Designing a minibinder against a Flavobacteriaceae FMN-binding protein

The surface that this binder covers runs along the target's N-terminal helix, continues into the loop after it, and takes in nearby strands and loops. It mixes hydrophobic side chains with charged ones, many of them arginines and lysines. The target is a pyridoxamine 5'-phosphate oxidase Alr4036 family FMN-binding domain-containing protein from Flavobacteriaceae, and the sequence shown may be one domain of it.

Target sequence: MPDIIFSSIIRDLKAALTTRDHSFRYFTLATTDNYGIPKIRTMVLRGADNNLNITIYTDKRSSKISHIAKQNRVSLLFFDPERLVQVSIQAKAKIEEDDQTLKNIWENIPQKSKKDYTTKFAPGSEIQKPEAVDYLENKHYFSAITFVPESIEYLRLKKPNHMRVLFKKKNSNWNGNYLVP

Starting binder, 94 residues: GKEEVEKTSKKLFRALFAAQDTSKDAVQAEFNKAVKAIREAGEAAGGNNPEEVQAAIDAADDVKDILHRAVDKAYNAGEDLLFDTYDESAELLS

In silico complex, binder last:
Amino acid sequence: MPDIIFSSIIRDLKAALTTRDHSFRYFTLATTDNYGIPKIRTMVLRGADNNLNITIYTDKRSSKISHIAKQNRVSLLFFDPERLVQVSIQAKAKIEEDDQTLKNIWENIPQKSKKDYTTKFAPGSEIQKPEAVDYLENKHYFSAITFVPESIEYLRLKKPNHMRVLFKKKNSNWNGNYLVP
Amino acid sequence: GKEEVEKTSKKLFRALFAAQDTSKDAVQAEFNKAVKAIREAGEAAGGNNPEEVQAAIDAADDVKDILHRAVDKAYNAGEDLLFDTYDESAELLS
Repeated sequence: MPDIIFSSIIRDLKAALTTRDHSFRYFTLATTDNYGIPKIRTMVLRGADNNLNITIYTDKRSSKISHIAKQNRVSLLFFDPERLVQVSIQAKAKIEEDDQTLKNIWENIPQKSKKDYTTKFAPGSEIQKPEAVDYLENKHYFSAITFVPESIEYLRLKKPNHMRVLFKKKNSNWNGNYLVP
Repeated sequence: GKEEVEKTSKKLFRALFAAQDTSKDAVQAEFNKAVKAIREAGEAAGGNNPEEVQAAIDAADDVKDILHRAVDKAYNAGEDLLFDTYDESAELLS
């Protein structure tokens, strides 16, 4: 049954790309700062493929970029509170460096979403009040990150038995093993 | 035996997934028709109301999202039942 569970994970992530209120549209990304301290934030799912390579968009000035540049091992956590399904992914992060790829993504982002990447000062900069944010008209700091999974852990809380499965990549295939929940 | 239960369960999951996909594809197709009709209506009105056209498209997209979630919720309930049924059958045969 692990192969069915793996298919279910892919289907959930792909559904989250096209359905705004899907619980997997938002997930927690954990990075390690320059002092070894874990940092977390919510991210929006922007891409997922059949190998669970996951894409986000971000501002290249953000702290997560500097964290990943120094140490690229990260954790992703997806949770569906209605089904009580948790997907935990250990991954290596790759910051997109190809300018043509970034340009193509940027040109296809809805105009109203582009504003998030055009703030005058970097994300996390101090301001006096929320409306004090300045936006640039002809400059952006758009970046994209791809997460390449090394392991995936699925937990479904249900009766009569909870299901916990660990998937590890072996010779280009994902192999799943049941764990004690 | 236990191998037959697993084989049958996998078939049922795949059938459920295929039915879910078919249902969502039908909703997507109706959304695509609605977007086309909305754009044609905007052009017929002289093409000077782009914000009103986009608002109508956004409303249709909201309905599509609601319907996709309703389909997913129904099929998630079926998926839960299939997991429970497999679990109980496998334990009975263990």

All structures here are computed, and the effect of each substitution is inferred from those predictions rather than measured.

The binder meets the target with two helices. Helix 1 lies against target M1, D3, I4 and R11. Helix 2 reaches from the target's loop at T19 to D21, past R83, to the stretch from R156 to M163. Each candidate is made from the best design so far, called the parent, and is compared with it.

We begin with D87Q. In the parent, D87 on helix 2 forms a salt bridge with target K158, rests against target P160 and N161, and hydrogen-bonds to the latter. Introducing D87Q is predicted to lower binding sharply. The candidate cannot be placed reliably on the target, so its contacts are unknown. Glutamine can still hydrogen-bond but has no charge, which suggests that the pairing with lysine matters.

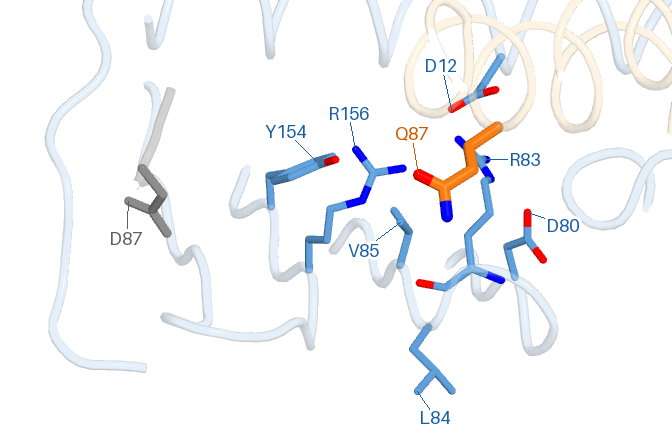
D87Q laid onto the parent's pose near target D12, R83, Y154 and R156, with the old side chain gray, the new one orange and the target's residues blue. In every panel, a dashed line is a polar contact in that particular model; some don't hold up in repeat predictions, and the text doesn't count them.

Next comes D65R, at a helix 2 aspartate that forms a salt bridge with target R20. In comparison to the parent, the binder carrying D65R shows a large loss of predicted affinity. No dependable arrangement of the complex emerges. A likely reason is that the substitution removes an attraction to the target's arginine and puts a like charge in its place.

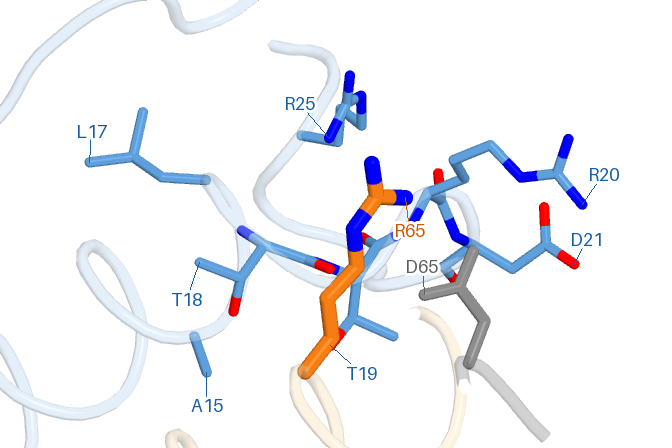
D65R laid onto the parent's pose, with target T18, T19, R20 and D21.

F13I alters a helix 1 ring that lies against target M1 and I4. Under F13I, modelled binding is far worse, and the binder's position becomes uncertain. Isoleucine is also hydrophobic, but it is smaller and branched near the backbone, so it may fail to cover the same surface.

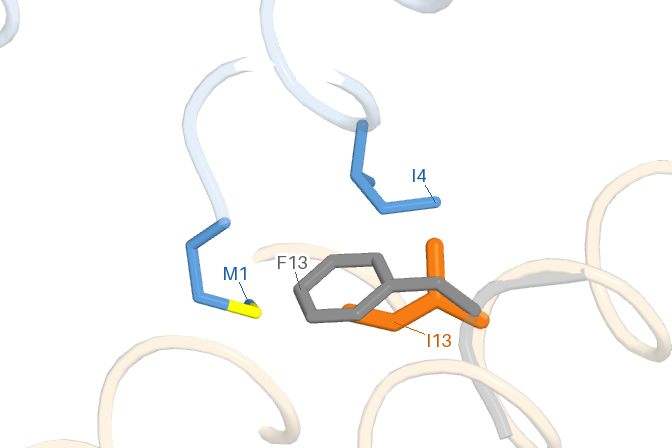
F13I beside target M1 and I4.

E6F/D65L changes both helices. Binder E6 touches target M1 and hydrogen-bonds to its backbone, while binder D65 pairs with target R20. Predicted affinity after E6F/D65L stands far below that of the parent. There is no trustworthy structure to inspect. Neither new side chain can make the old polar interactions, and although the result agrees with D65R, we cannot divide the loss between the two sites.

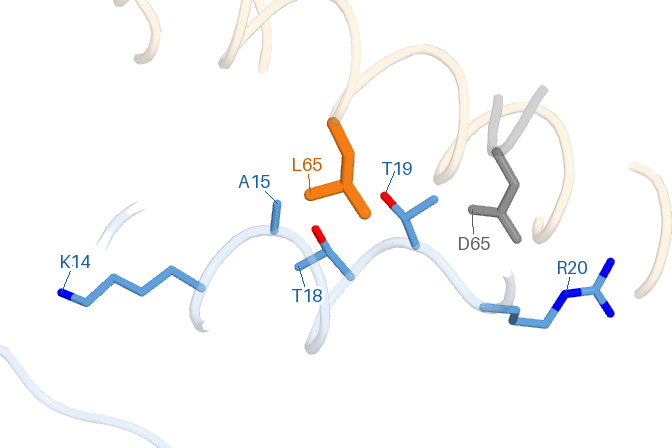
D65L laid onto the parent's pose, near target A15, T18, T19 and R20.

In F17D/K24S, both substitutions fall on helix 1. F17 leans on target I4 and R11, with a hydrogen bond from its backbone to that arginine, whereas K24 only grazes target A15. Introducing F17D/K24S is expected to weaken binding greatly. The complex is too uncertain to show new contacts. Putting a charge where a ring covered isoleucine is a plausible cost, but K24S may contribute.

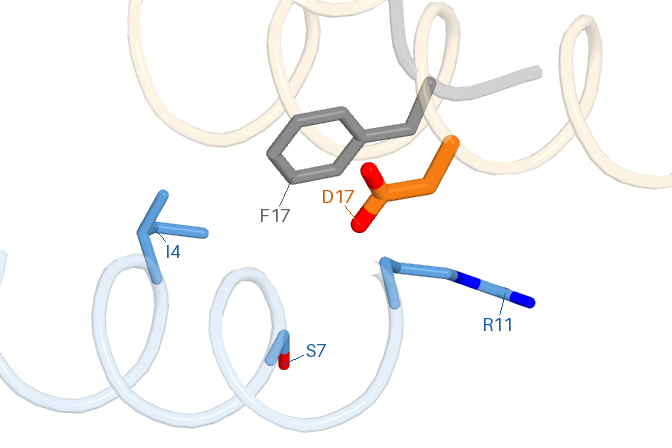
F17D with target I4, S7 and R11.

K24T/E91M varies the same lysine together with E91, a helix 2 residue hydrogen-bonded to target N161. Compared with the parent, this candidate shows a large loss of computed affinity and has no well-defined placement. The modest contacts of the old residues do not explain so large an effect.

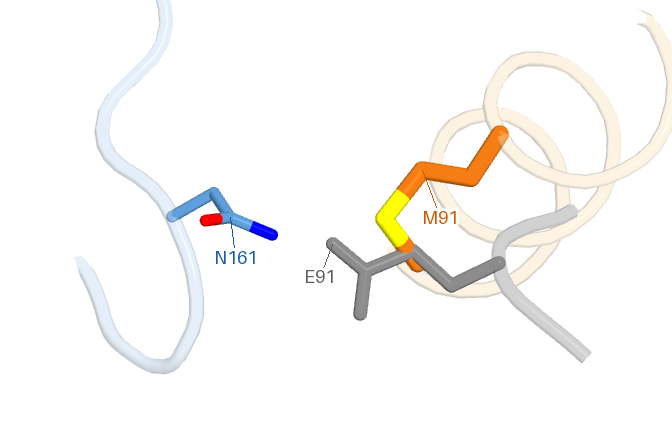
E91M beside target N161.

F83I replaces a helix 2 ring nestled among target I5, R156, K158 and M163. Under F83I, predicted binding is far worse, with no reliable geometry for the complex. Arginine and lysine have long hydrocarbon stems, so this patch is less polar than its charges suggest, and a broad ring probably covers it better than isoleucine does.

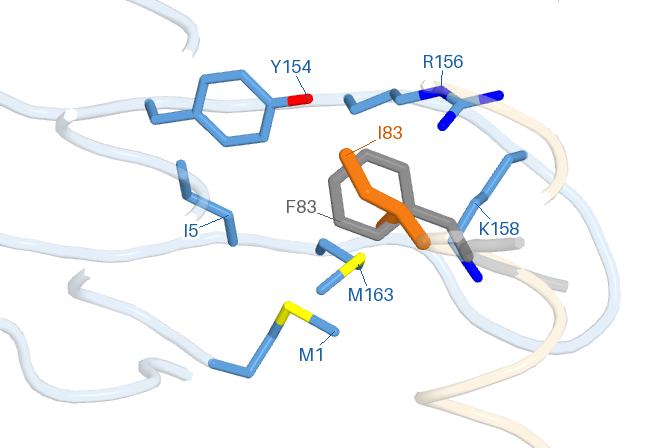
F83I among target I5, R156, K158 and M163.

N76Y, also on helix 2, changes an asparagine that rests against target R83. Predicted affinity after N76Y stands above that of the parent. The tyrosine keeps that contact, lies against target D12, and hydrogen-bonds to target D12 and H22. Its ring probably supplies both packing surface and the reach to bring a hydroxyl to these partners. Elsewhere, binder D61 gains a salt bridge with target R20, and binder E91 loses its hydrogen bond to target N161. This candidate becomes the parent, so N76Y is carried forward.

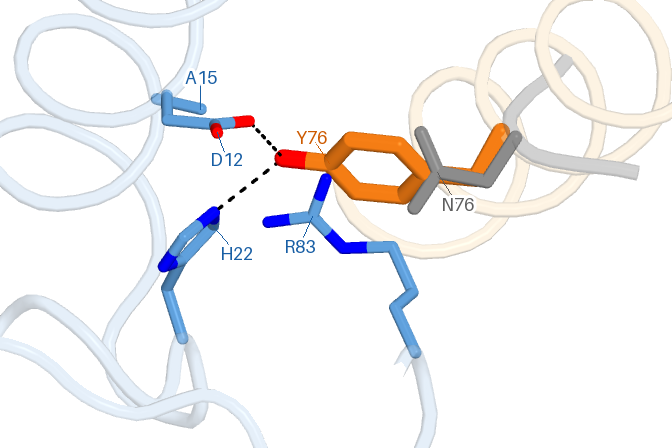
N76Y with target D12, A15, H22 and R83.

D21W/F83I replaces binder D21, a helix 1 salt-bridge partner of target R11, along with the ring that lies between target I5, R156, K158 and M163. Introducing D21W/F83I is predicted to lower binding severely. The new side chains cannot be located with confidence. Giving up a charge pair on one helix and a ring on the other may loosen both at once.

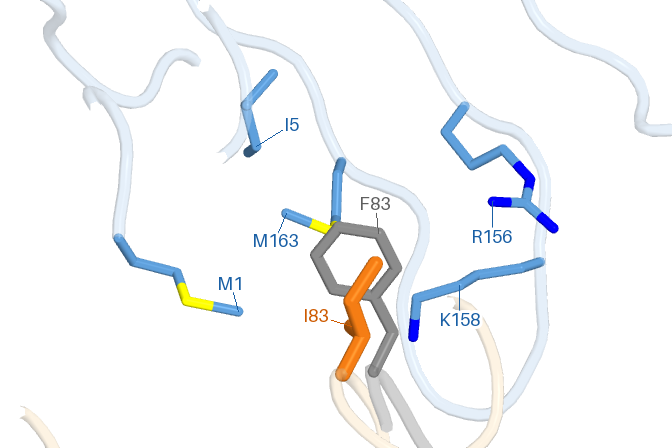
The F83I substitution of D21W/F83I, with target I5, R156, K158 and M163.

Now consider K10M/Y76Q. On helix 1, K10 touches target M1 and I4 and pairs with target D3, while binder Y76 engages target D12, H22 and R83. In comparison to the parent, the binder carrying K10M/Y76Q shows a loss of predicted affinity. M10 retains only target I4 and Q76 only target R83, although binder K73 gains a salt bridge with target E82. Glutamine behaves much like the original asparagine, which fits the idea that tyrosine's reach helps, but the missing charge at position 10 could also be responsible.

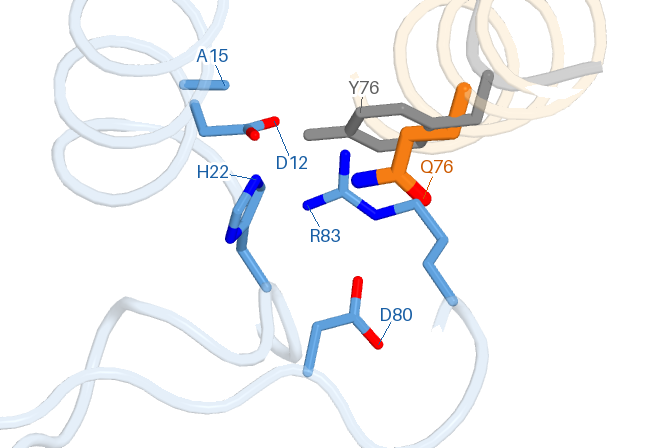
Y76Q with target D12, H22 and R83.

F83I is next made alone on the parent containing Y76, where the ring still contacts target I5, R156, K158 and M163. Under F83I, modelled binding is worse. Isoleucine reaches only target K158 and M163, consistent with its underfilling the site. Binder E6 and K10 also lose their packing against target M1, and binder R14 loses its salt bridge with target D3. Because D21W/F83I fares far worse on this same parent, D21W appears to add a cost of its own in that pair.

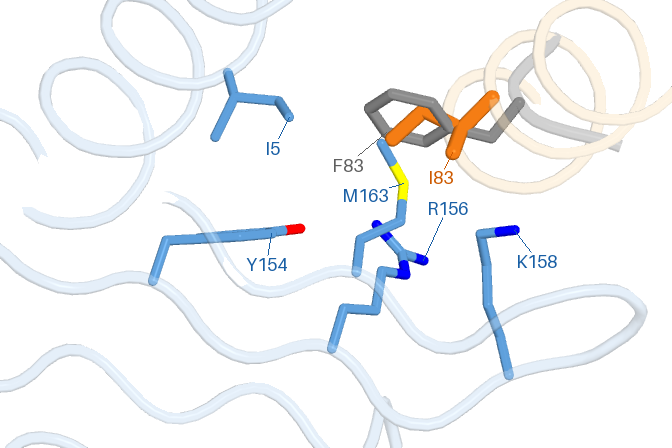
F83I with target I5, Y154, R156, K158 and M163.

F17W enlarges the helix 1 ring that, in this parent, lies along target I4, S7 and R11. Predicted affinity after F17W stands about level with that of the parent. Tryptophan keeps those partners and the backbone hydrogen bond to target R11, so its extra bulk seems to buy little. Among the changes elsewhere, binder F83 trades target K158 for I4, and binder R14 parts from target D3. The parent is retained.

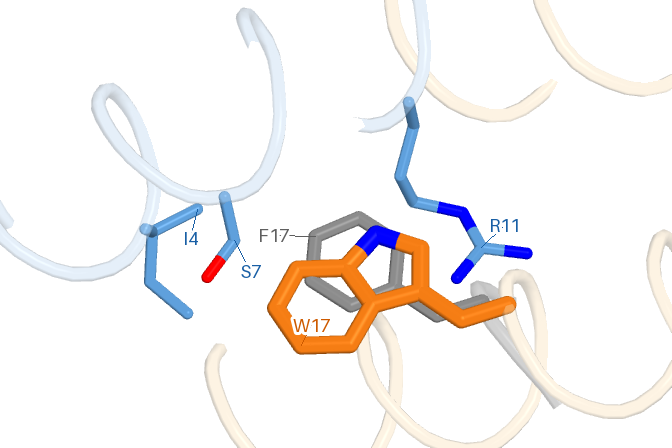
F17W against target I4, S7 and R11.

D62E/F83I lengthens a helix 2 aspartate paired with target R20 and again replaces the ring beside target I5, R156, K158 and M163. Introducing D62E/F83I is expected to lower binding greatly. E62 only brushes the arginine, and I83 touches just target K158. The drop exceeds that for F83I alone, implicating D62E at least in this combination. Charge is conserved, so the longer side chain probably positions its carboxylate poorly.

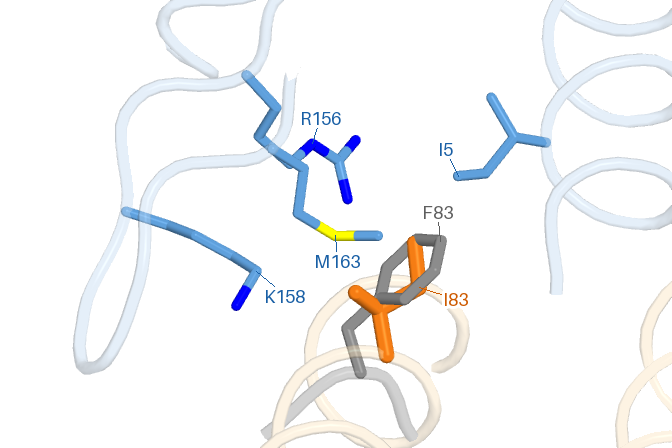
The F83I substitution of D62E/F83I, with target I5, R156, K158 and M163.

Q20F/R69K changes one residue on each helix. Binder Q20 hydrogen-bonds to target R11, while binder R69 rests on target T19 and D21 and forms a salt bridge with the latter. In comparison to the parent, the binder carrying Q20F/R69K shows a large gain in predicted affinity. F20 lies across target R11, K14 and A15, and K69 preserves the threonine contact and the salt bridge. Nearby, binder F17 picks up target S8, binder D21 pairs with target K14, and binder K24 settles against target T18. In exchange, binder F17 loses its backbone hydrogen bond, and binder E79 its links to target S8 and R83. A ring covering alanine and the stems of basic residues is a plausible source of the gain, but neither substitution is tested alone. Both are carried forward in the new parent.

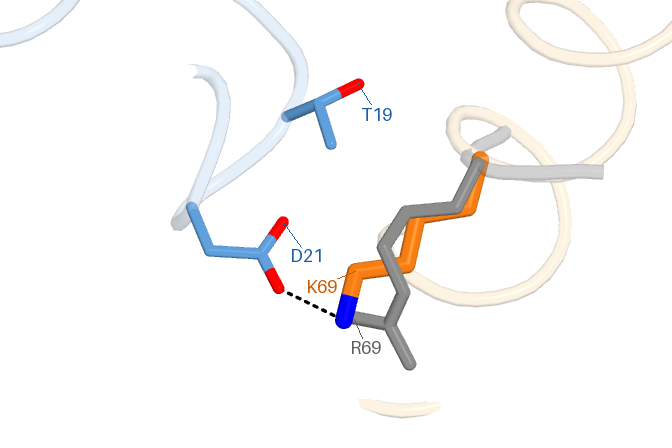
R69K beside target T19 and D21.

F20W enlarges the ring now lying across target R11, K14 and A15. Under F20W, computed binding is worse. Tryptophan touches the same residues, and binder H68 gains a hydrogen bond to the backbone of target T18, but binder D21 loses its salt bridge with target K14. The bulkier ring may disturb that neighbouring pair.

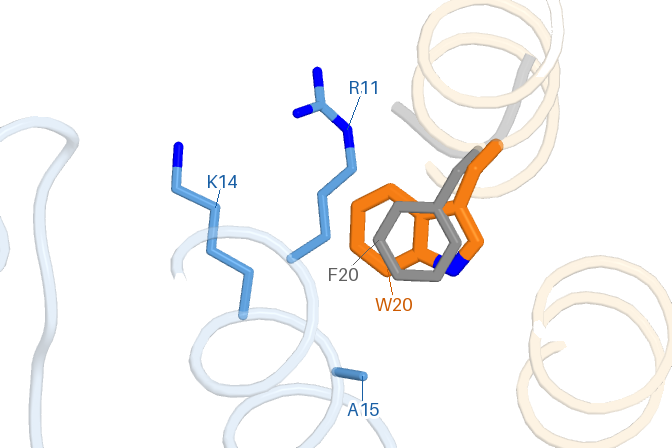
F20W against target R11, K14 and A15.

F17T/F20E replaces two helix 1 rings, F17 beside target I4, S7, S8 and R11, and F20 beside target R11, K14 and A15. Predicted affinity after F17T/F20E stands far below that of the parent. T17 makes no consistent contact, and E20 engages only target R11, with which it forms a salt bridge. Binder E6, K10 and F13 lose their packing against target M1, suggesting that the helix shifts. The new charge pair apparently cannot make up for the surface the rings covered.

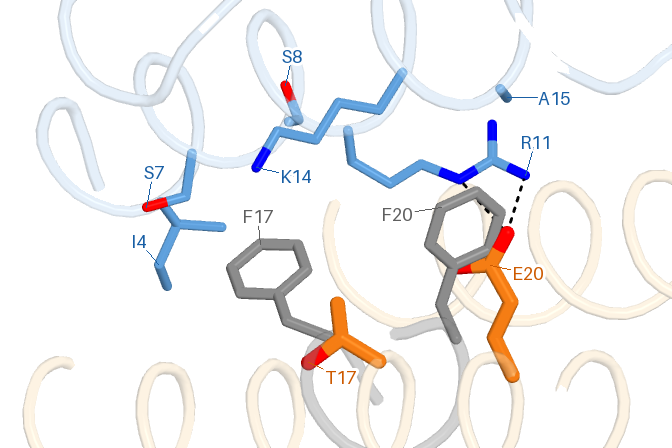
F17T/F20E with target I4, S7, S8, R11, K14 and A15.

D72E lengthens a helix 2 aspartate that hydrogen-bonds to target T19. Introducing D72E is predicted to lower binding. Glutamate keeps the bond and adds packing against target A15 and T19, and binder E79 regains its salt bridge with target R83. However, binder F20 loses contact with target K14, and binder K24 no longer rests against target T18. The longer side chain may gain its contacts at the expense of helix 1.

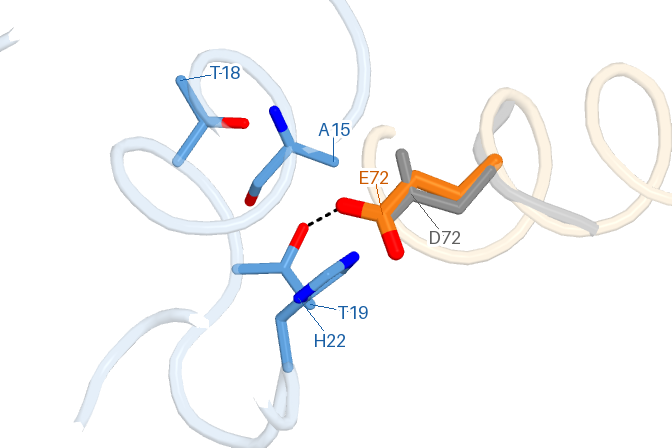
D72E with target A15, T18, T19 and H22.

F17W returns on the parent containing F20 and K69, where F17 touches target I4, S7, S8 and R11. Compared with this parent, the candidate shows a loss of predicted affinity. W17 misses target S8, which binder E79 now hydrogen-bonds to. Binder K10 loses its packing against target M1 and I4, and binder E6 its hydrogen bond to the target's backbone. Since the same substitution is roughly neutral on the earlier parent, tolerance for a larger ring probably depends on how helix 1 is seated.

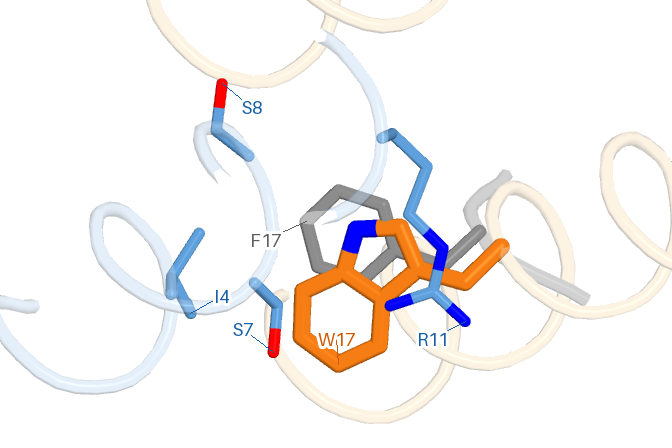
F17W with target I4, S7, S8 and R11.

The best design overall carries Q20F/R69K/N76Y. Its predicted binding is far better than that of the start, and its interface is modelled with confidence.

Final binder: GKEEVEKTSKKLFRALFAAFDTSKDAVQAEFNKAVKAIREAGEAAGGNNPEEVQAAIDAADDVKDILHKAVDKAYYAGEDLLFDTYDESAELLS

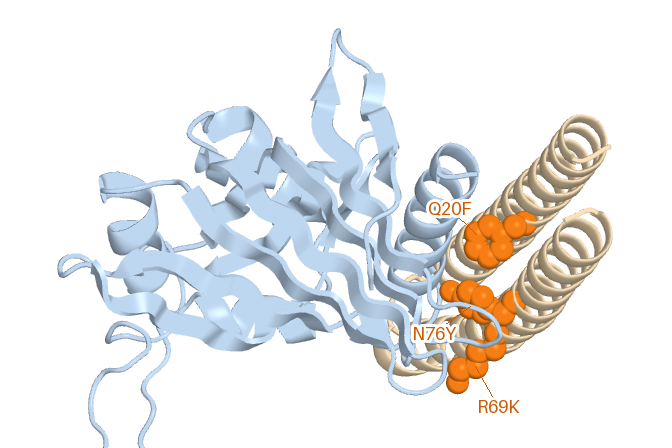
The whole final complex, with the target pale blue, the binder pale orange and the side chains of Q20F/R69K/N76Y as orange spheres.

For this target, the predictions favor a row of phenylalanines on binder helix 1: F13 over target M1 and I4, F17 along target I4, S7, S8 and R11, and F20 across target R11, K14 and A15. On helix 2 they favor a tyrosine at 76 that reaches target D12 and H22, and a phenylalanine at 83 beside target M163. Around these rings they favor complementary charges, with aspartates at binder positions 62 and 65 near target R20, at 87 facing target K158, and at 21 facing target R11 and K14. Lysines at binder positions 10 and 69 suit target D3 and D21, although these positions, like 21, are varied only in pairs.

The predictions disfavor trading the rings for smaller or polar side chains, and neutralizing or reversing the acids that face the target's basic residues. They also discourage added size where a side chain already fits: tryptophan offers no advantage over phenylalanine at binder positions 17 and 20, and aspartate is preferred to glutamate at 72 and probably at 62.